Student: The target is a bacterial BrnT family toxin: MVFEWDPDKAETNLAKHGVAFEAAGDFDFTTSIIRLDNRIDYGEPRWVAVGFIGRRLHVLVFSGRKAGLRIISLRRANSRERRNYEQAKA
The starting nanobody, numbered sequentially like the target, is: QVQLVESGGGMVQPGGSLRLSCAASGFTFGISIESWVRRAPGKGPEWVSDILDTNDITYYADSVKGRFTISRDNAKNTLYLQMNSLKPEDTALYYCVKLILRRKGAELSWGQGTQVTVSS

Modelled complex:
């Protein structure tokens, strides 16, 4: 697995959300729900995966880069996102 | 362990069409995002188009929207890029990329690339 990230972004994300980007190594993509983040044109595809790290549902935003998968943000899912996930999997 | 082989590149006049293919071999397990990435002379890589294999959600770069179409044939394990209305600025080495998303982690595989040259 080749994960990469901006160290400043990782630091901001940890301060804001309490989640280290290193935790993405345990993200379970196989049961995740994945969508494209098309709210603005980033000049690159940005993907949103809702899935588990351990027993907690998380939201991972990532993009492709020439050297690997770039992590943009990682946080725990809120109650609305958990409910949406449960409905999509029901 | 996944190997990707691109084909279909070549020389074409402006306004022409080409269809690129990417045959995947080897065992894959997990959800995949498959991409066409191009590198033009003197430029960095550009993600041209992506497709998510589970529900065919697609992305296109603004520079190719309306002209290029990504698709796959699951039975043949093959990714396609139909390129229409080609322009000189589409000249590049086109790579097939597969991001395999797993229970813990992901695997990224690149093909060797196929050259597309659009010249008048």
């Amino acid at each position: 697995m080749v994960f990469e990230w901006d160290p400043d972004k990782a630091e901001t994300n940890l301060a804001k959300h309490g989640v280290a980007f290193e935790a993405a190594g345990d993200f379970d993509f196989t049961t995740s729900i994945i969508r494209l983040d098309n709210r603005i044109d980033y000049g690159e595809p940005r993907w949103v995966a809702v899935g588990f790290i351990g027993r907690r549902l998380h939201v991972l935003v990532f993009s492709g880069r020439k050297a690997g998968l770039r992590i943009i943000s990682l946080r725990r899912a809120n109650s609305r996102e958990r409910r949406n996930y449960e409905q999509a999997k029901a | 362990q996944v190997q990707l082989v691109e084909s279909g590149g070549g020389m074409v006049q402006p306004g022409g069409s080409l269809r690129l293919s990417c045959a995947a071999s080897g065992f894959t397990f997990g959800i995949s995002i498959e991409s066409w990435v191009r590198r033009a002379p003197g430029k960095g890589p550009e993600w041209v188009s992506d497709i998510l294999d589970t529900n065919d959600i697609t992305y296109y770069a603004d520079s190719v929207k309306g002209r290029f179409t990504i698709s796959r044939d699951n039975a043949k394990n093959t990714l396609y890029l139909q390129m229409n209305s080609l322009k000189p600025e589409d000249t590049a080495l086109y790579y097939c990329v597969k991001l395999i998303l797993r229970r813990k982690g992901a695997e990224l595989s690149w093909g060797q690339g196929t050259q597309v040259t659009v010249s008048s």

Tutor: All structures and binding changes here are predicted, not measured.

Student: Is the binder variant Thr58→Ser + Ala106→Ser predicted to strengthen or weaken binding?

Tutor: To weaken it. In CDR2, position 58 loses a faint contact with target Leu36. In CDR3, Ala106 only grazes target Leu69, whereas serine hydrogen-bonds to the backbone of target Arg65 and Gly68. However, the binder docks differently, so these bonds aren't simple additions.

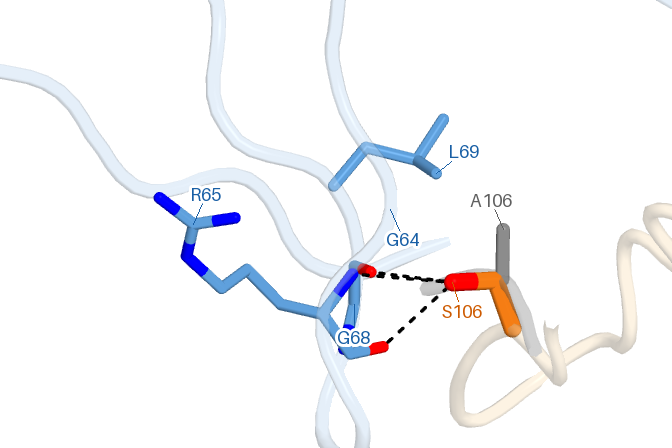
Ala106→Ser near target Arg65 and Gly68, old binder overlaid on the new pose, with the old side chain gray, the new orange and target residues blue. In every panel, a dashed line is a polar contact in that particular model; the discussion ignores those that don't recur across predictions.

Student: Which direction does predicted affinity move with Arg103→Tyr + Lys104→Gln?

Tutor: Sharply downward, with no reliable pose. Originally, Arg103 rests against target Asp28 and Lys104 brushes target Asp26, so positive charge probably suits this part of CDR3.

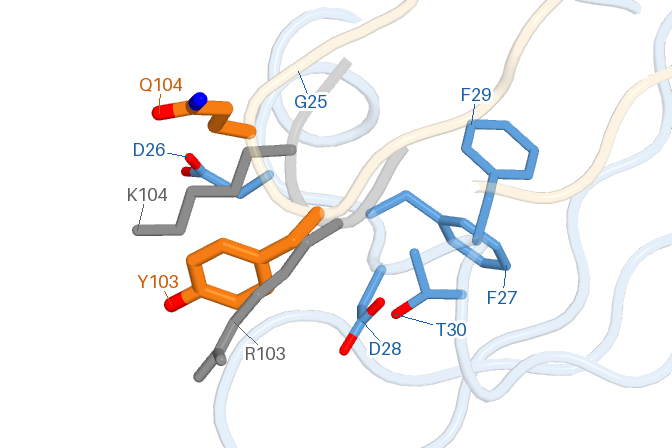
Arg103→Tyr + Lys104→Gln overlaid on the earlier pose, near target Asp26 and Asp28.

Student: Is Leu101→Phe + Arg103→Thr an improvement over the running best?

Tutor: No, a large predicted step backward. Phenylalanine keeps leucine's contact with target Phe29 and adds Ile34 and Phe62. But threonine only skims target Asp28, and binder Arg102 loses its backbone hydrogen bond to Phe29, losses that may outweigh the extra packing.

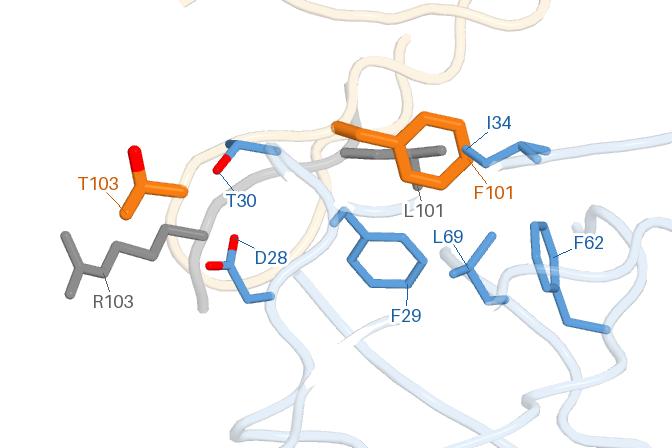
Leu101→Phe + Arg103→Thr near target Asp28, Phe29, Ile34 and Phe62.

Student: Should Thr58→Phe + Leu101→Ile bind worse than the running best?

Tutor: Yes, far worse in the prediction, with no dependable pose. A bulky ring may not fit where threonine grazes target Leu36, or isoleucine, branching nearer the backbone, may fit target Phe29 less well than leucine.

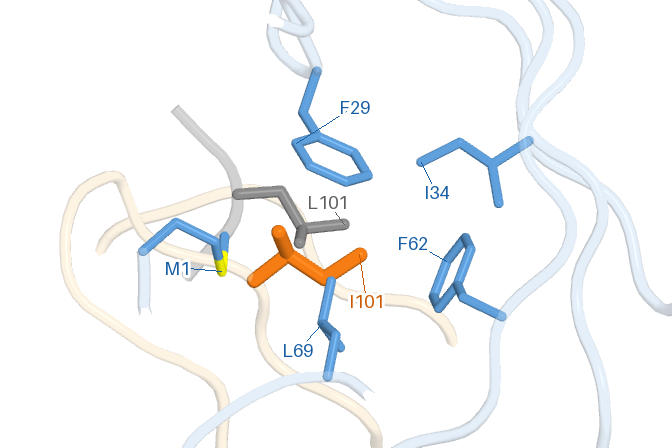
Leu101→Ile near target Phe29, Ile34 and Phe62.

Student: Does Asp56→Asn + Arg102→Leu show enhanced affinity?

Tutor: Yes, predicted affinity rises, making this the running best. Position 56 has no lasting contact either way, Leu102 preserves the backbone bond to target Phe29, and binder Ile31 gains contact with target Ile34. That bond evidently doesn't need arginine, though neither substitution can be credited alone.

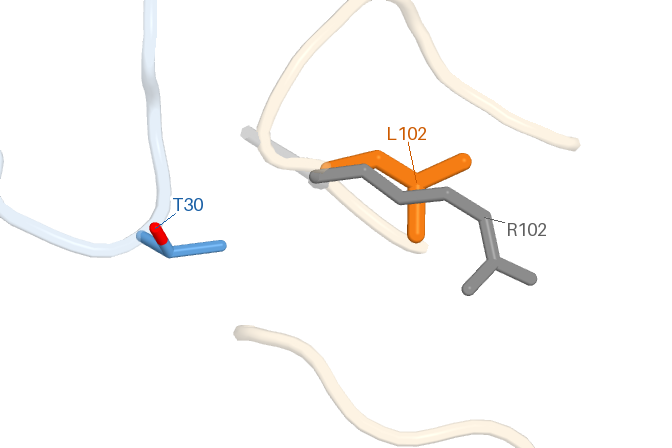
Arg102→Leu beside target Thr30.

Student: Is Thr58→Asn + Tyr59→Arg predicted to strengthen or weaken binding?

Tutor: To weaken it greatly. Tyr59 lies against target Leu36, Glu44 and Pro45 and hydrogen-bonds to Glu44's backbone. Arginine reaches only target Arg35 and Leu36, while Asn58 makes no lasting contact. Losing the ring's broad footprint is a likely cost.

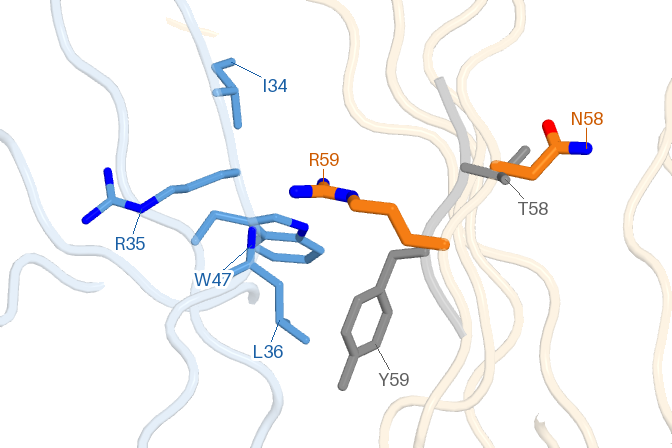
Thr58→Asn + Tyr59→Arg near target Arg35 and Leu36, old binder overlaid on the new pose.

Student: Which way does affinity move with Leu101→Ile + Lys104→Trp?

Tutor: Steeply downward in the prediction, and the docking is uncertain. Isoleucine may again disturb packing against target Phe29, while tryptophan removes a positive charge near target Asp26.

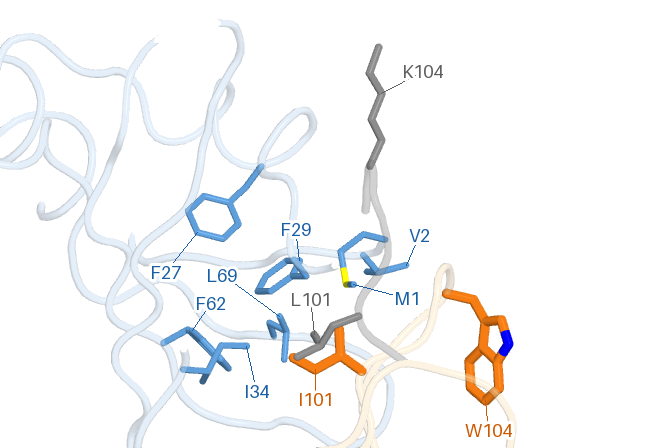
Leu101→Ile + Lys104→Trp near target Phe27, Phe29 and Ile34.

Student: Does Tyr59→Lys + Leu99→Phe improve on the running best?

Tutor: No, it's a major predicted setback. Lysine retains target Leu36 but gives up tyrosine's contacts with Glu44 and Pro45. In CDR3, Phe99 adds target Gly64 and Gly68 to leucine's contact with Leu69, apparently without compensating.

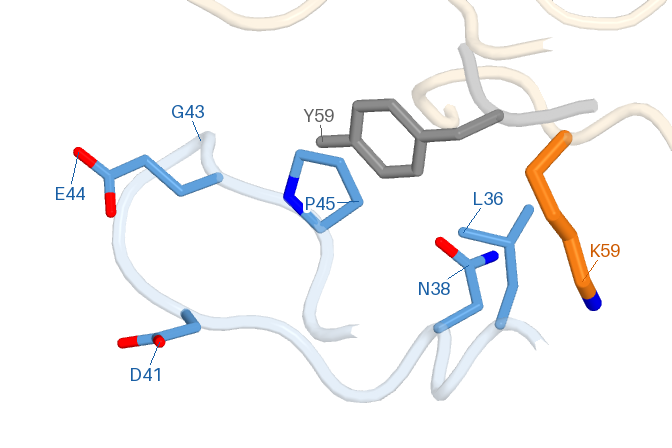
Tyr59→Lys near target Leu36, Glu44 and Pro45.

Student: Should we expect Asp53→Asn + Leu108→Thr to bind worse?

Tutor: No, it's predicted to bind better and becomes the running best. Position 53 has no stable contact before or after, and 108 trades packing against target Ala67 for light touches along Arg65 to Gly68. These contacts don't explain the gain.

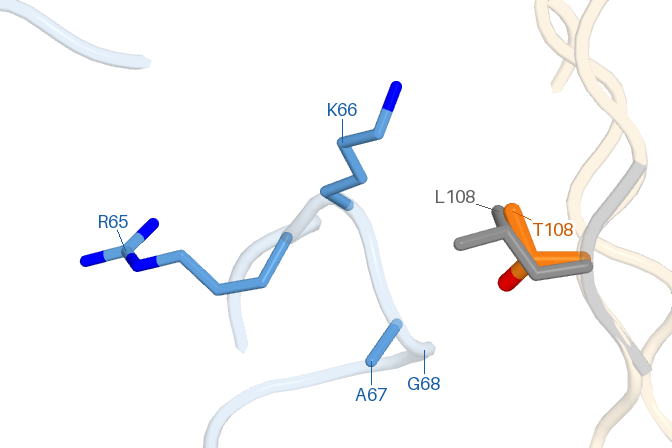
Leu108→Thr beside target Arg65, Lys66, Ala67 and Gly68.

Student: Is affinity enhanced with Asp50→Ser + Leu101→Arg?

Tutor: No, predicted affinity is greatly diminished, and no convincing pose emerges. Asp50 sits against target Pro45 and Trp47 and hydrogen-bonds to the latter, which serine may be too short to do. Arginine brings charge to leucine's nonpolar contact with target Phe29.

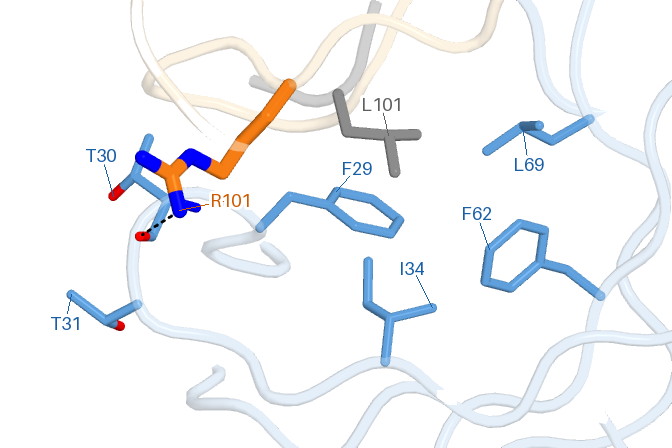
Leu101→Arg near target Phe29, Ile34 and Phe62.

Student: Is Tyr59→Leu + Leu101→Gln predicted to strengthen or weaken binding?

Tutor: To weaken it severely, leaving the pose unresolved. The variant removes the ring lying on target Leu36, Glu44 and Pro45 and offers target Phe29 a polar amide, plausibly harming both patches.

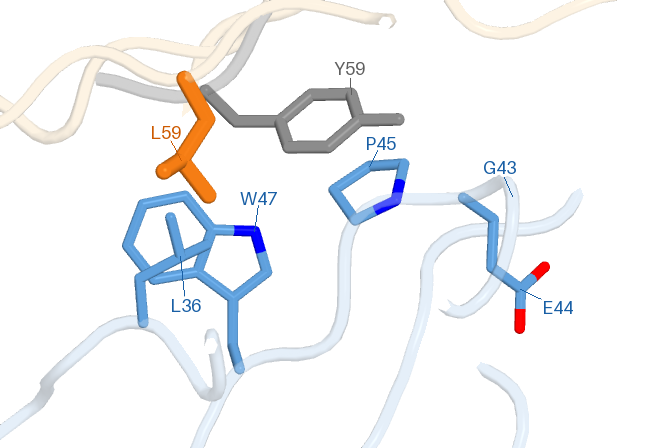
Tyr59→Leu overlaid on the earlier pose, near target Leu36, Glu44 and Pro45.

Student: Where does predicted affinity go with Lys104→Leu + Glu107→Ala?

Tutor: Far downward. In the running best, Lys104 forms a salt bridge with target Asp26. Leucine cannot, and merely brushes target Ala67 and Gly68 in a different pose. Position 107 has no lasting contact either way, so the lost bridge is the likelier cause.

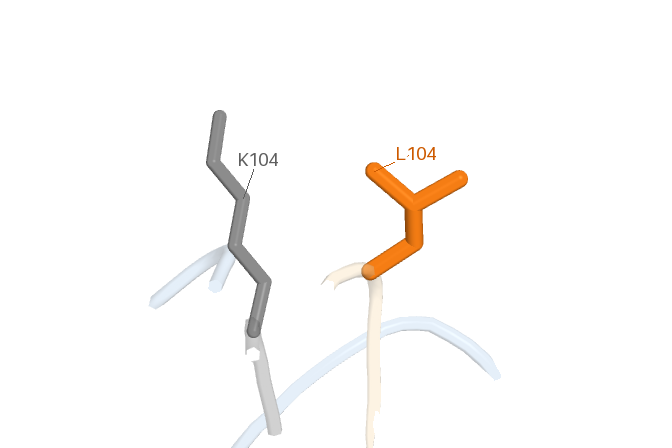
Lys104→Leu, old binder overlaid on the new pose, with no target residue near enough to draw.

Student: Is Ile31→His + Thr108→Leu an improvement?

Tutor: No, it's predicted to be on par, so the running best stays. In CDR1, position 31 exchanges target Thr30 for contact with Ile34 and a hydrogen bond to Ser32's backbone. Leu108 regains target Ala67. Elsewhere, binder Asp50 gains a salt bridge to target Arg65 but leaves Pro45, so gains and losses may cancel.

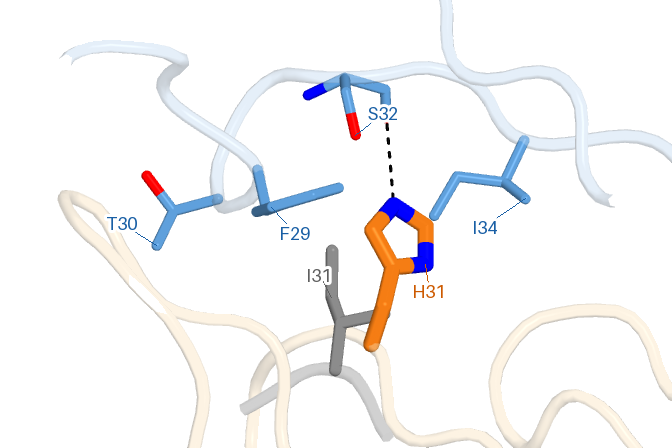
Ile31→His near target Thr30, Ser32 and Ile34.

Student: Should Ile57→Phe + Leu99→Val bind worse than the running best?

Tutor: Yes, predicted binding is much worse. Ile57 rests on target Trp47, whereas phenylalanine lies against target Arg35 and Leu36. Valine still meets target Leu69. Leaving the tryptophan or shortening residue 99 could each loosen the fit.

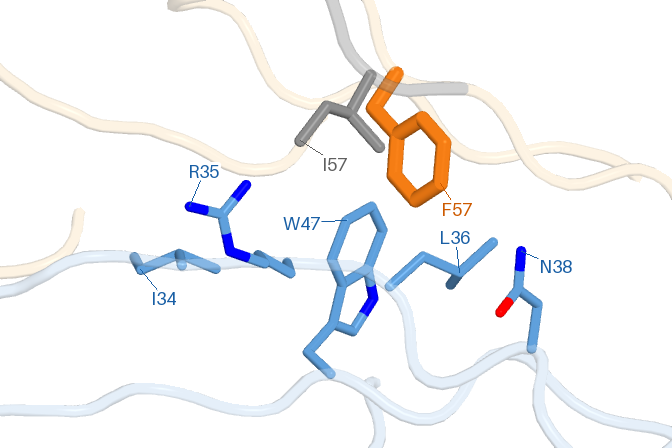
Ile57→Phe near target Arg35, Leu36 and Trp47.

Student: Does Tyr59→Leu + Leu101→Trp enhance affinity?

Tutor: No, computed affinity is much diminished. Tryptophan reaches beyond target Phe29 to Met1, Ile34 and Leu69, but the pose shifts. Leu59 loses tyrosine's contacts and only grazes target Arg35, and binder Ile33 leaves target Phe62. Added bulk may displace packing elsewhere.

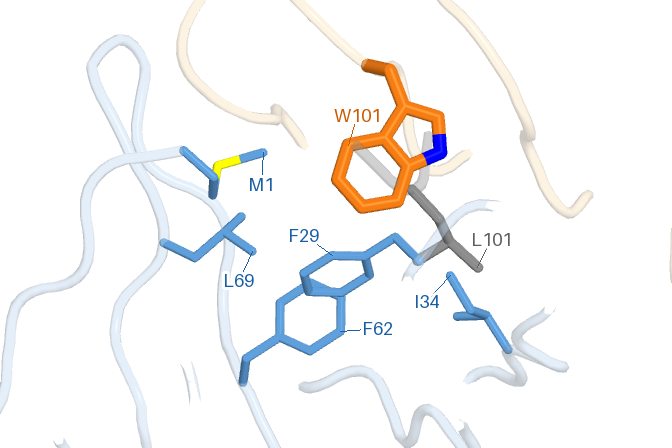
Leu101→Trp near target Met1, Phe29 and Ile34, old binder overlaid on the new pose.

Student: Is Ile33→Leu + Leu52→His predicted to strengthen or weaken binding?

Tutor: To weaken it substantially. Both original residues press on target Trp47. In the new pose, Leu33 keeps that contact but loses target Phe62, while His52 leaves the tryptophan and lies against target Ile33 and Ile34. This aromatic patch seems sensitive to shape or polarity.

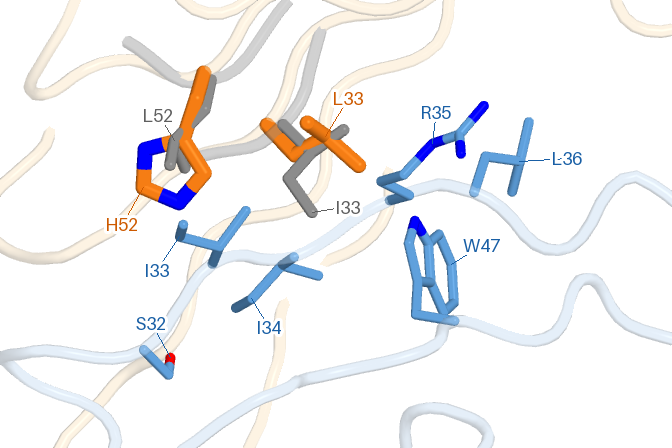
Ile33→Leu + Leu52→His near target Ile34 and Trp47, old binder overlaid on the new pose.

Student: Which direction does predicted affinity take with Leu101→Val + Ala106→Trp?

Tutor: Far downward, without a trustworthy pose. Valine may fall short of target Phe29, and tryptophan may crowd the spot where alanine lightly meets target Val2, Phe3 and Leu69.

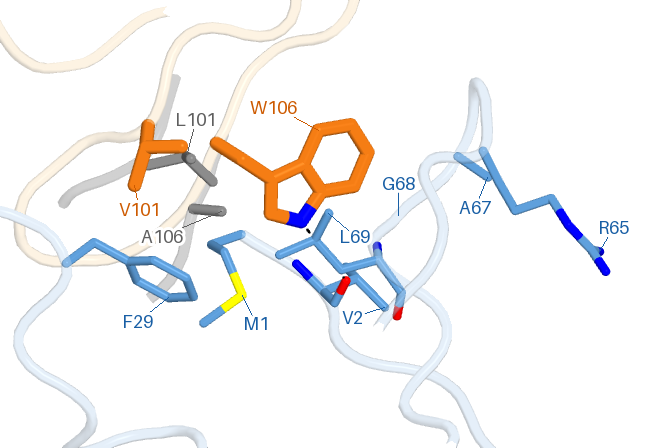
Leu101→Val + Ala106→Trp near target Val2, Phe29 and Leu69.

Student: Is Leu102→Ser + Gly105→Gln an improvement over the running best?

Tutor: No, a big predicted step backward. Position 102 loses its backbone bond to target Phe29. Gly105 skims target Phe3, Gly25, Phe27 and Phe29, but glutamine brushes only Met1. Serine has the same backbone groups as leucine, so the loop may have changed shape, perhaps through losing glycine's flexibility.

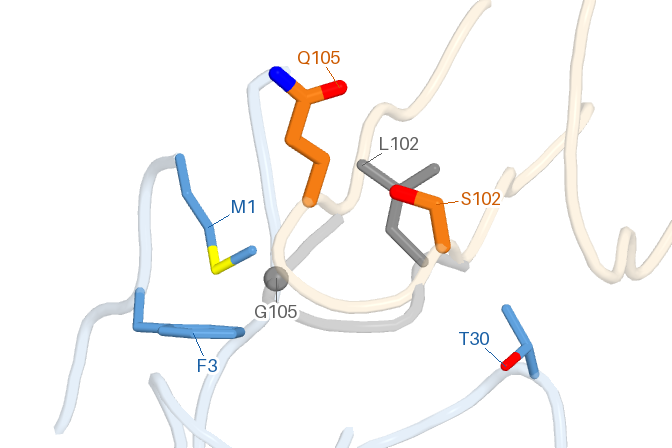
Leu102→Ser + Gly105→Gln near target Met1, Phe3 and Thr30.

Student: Should Ile31→Glu + Leu102→Ile bind worse?

Tutor: Yes, far worse by prediction, with no settled pose. Glutamate puts negative charge where isoleucine meets target Thr30, close in sequence to acidic Asp28. Branching near the backbone at 102 might also strain the hydrogen bond to target Phe29.

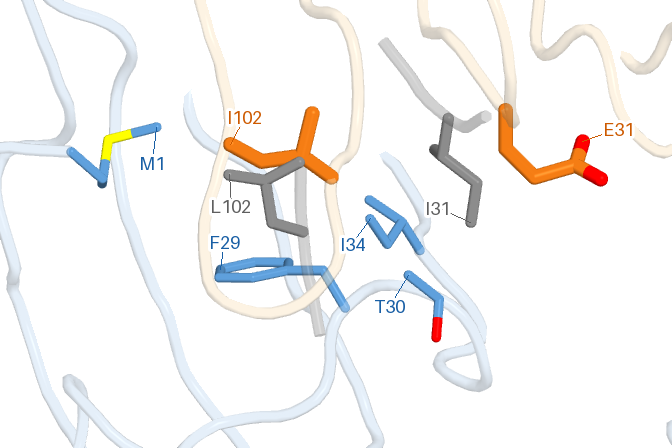
Ile31→Glu + Leu102→Ile near target Phe29, Thr30 and Ile34.

Student: Which design is best overall?

Tutor: The one carrying Asp53→Asn + Asp56→Asn + Arg102→Leu + Leu108→Thr, with a confidently modelled interface and far better predicted binding than the start. Its sequence is: QVQLVESGGGMVQPGGSLRLSCAASGFTFGISIESWVRRAPGKGPEWVSDILNTNNITYYADSVKGRFTISRDNAKNTLYLQMNSLKPEDTALYYCVKLILLRKGAETSWGQGTQVTVSS

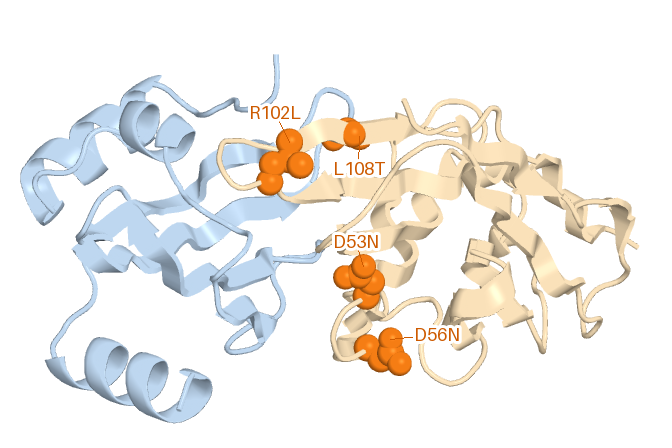
The final complex, target pale blue and binder pale orange, with side chains that differ from the start as orange spheres.

Student: What does this target want from a binder?

Tutor: The predictions favor closely fitted nonpolar side chains. Binder Ile33, Leu52 and Ile57 gather on target Trp47, with binder Asp50 supplying a hydrogen bond. The ring of binder Tyr59 covers target Leu36, Glu44 and Pro45, while binder Leu99 and Leu101 meet target Leu69 and Phe29, respectively. The binder's framework Trp47 and Trp110, never varied, contact the target's Gly64 to Lys66 stretch.

In CDR3, they favor a backbone bond from 102 to target Phe29, positive residues at 103 and 104 facing target Asp28 and Asp26, and small residues at 105 and 106. The gains come from peripheral substitutions that preserve this core, including neutral amides at binder 53 and 56.

They disfavor replacing binder Tyr59 or Leu101, removing those positive charges, or adding bulk simply to touch more of the target. Because the substitutions come in pairs, each position's preference remains an inference.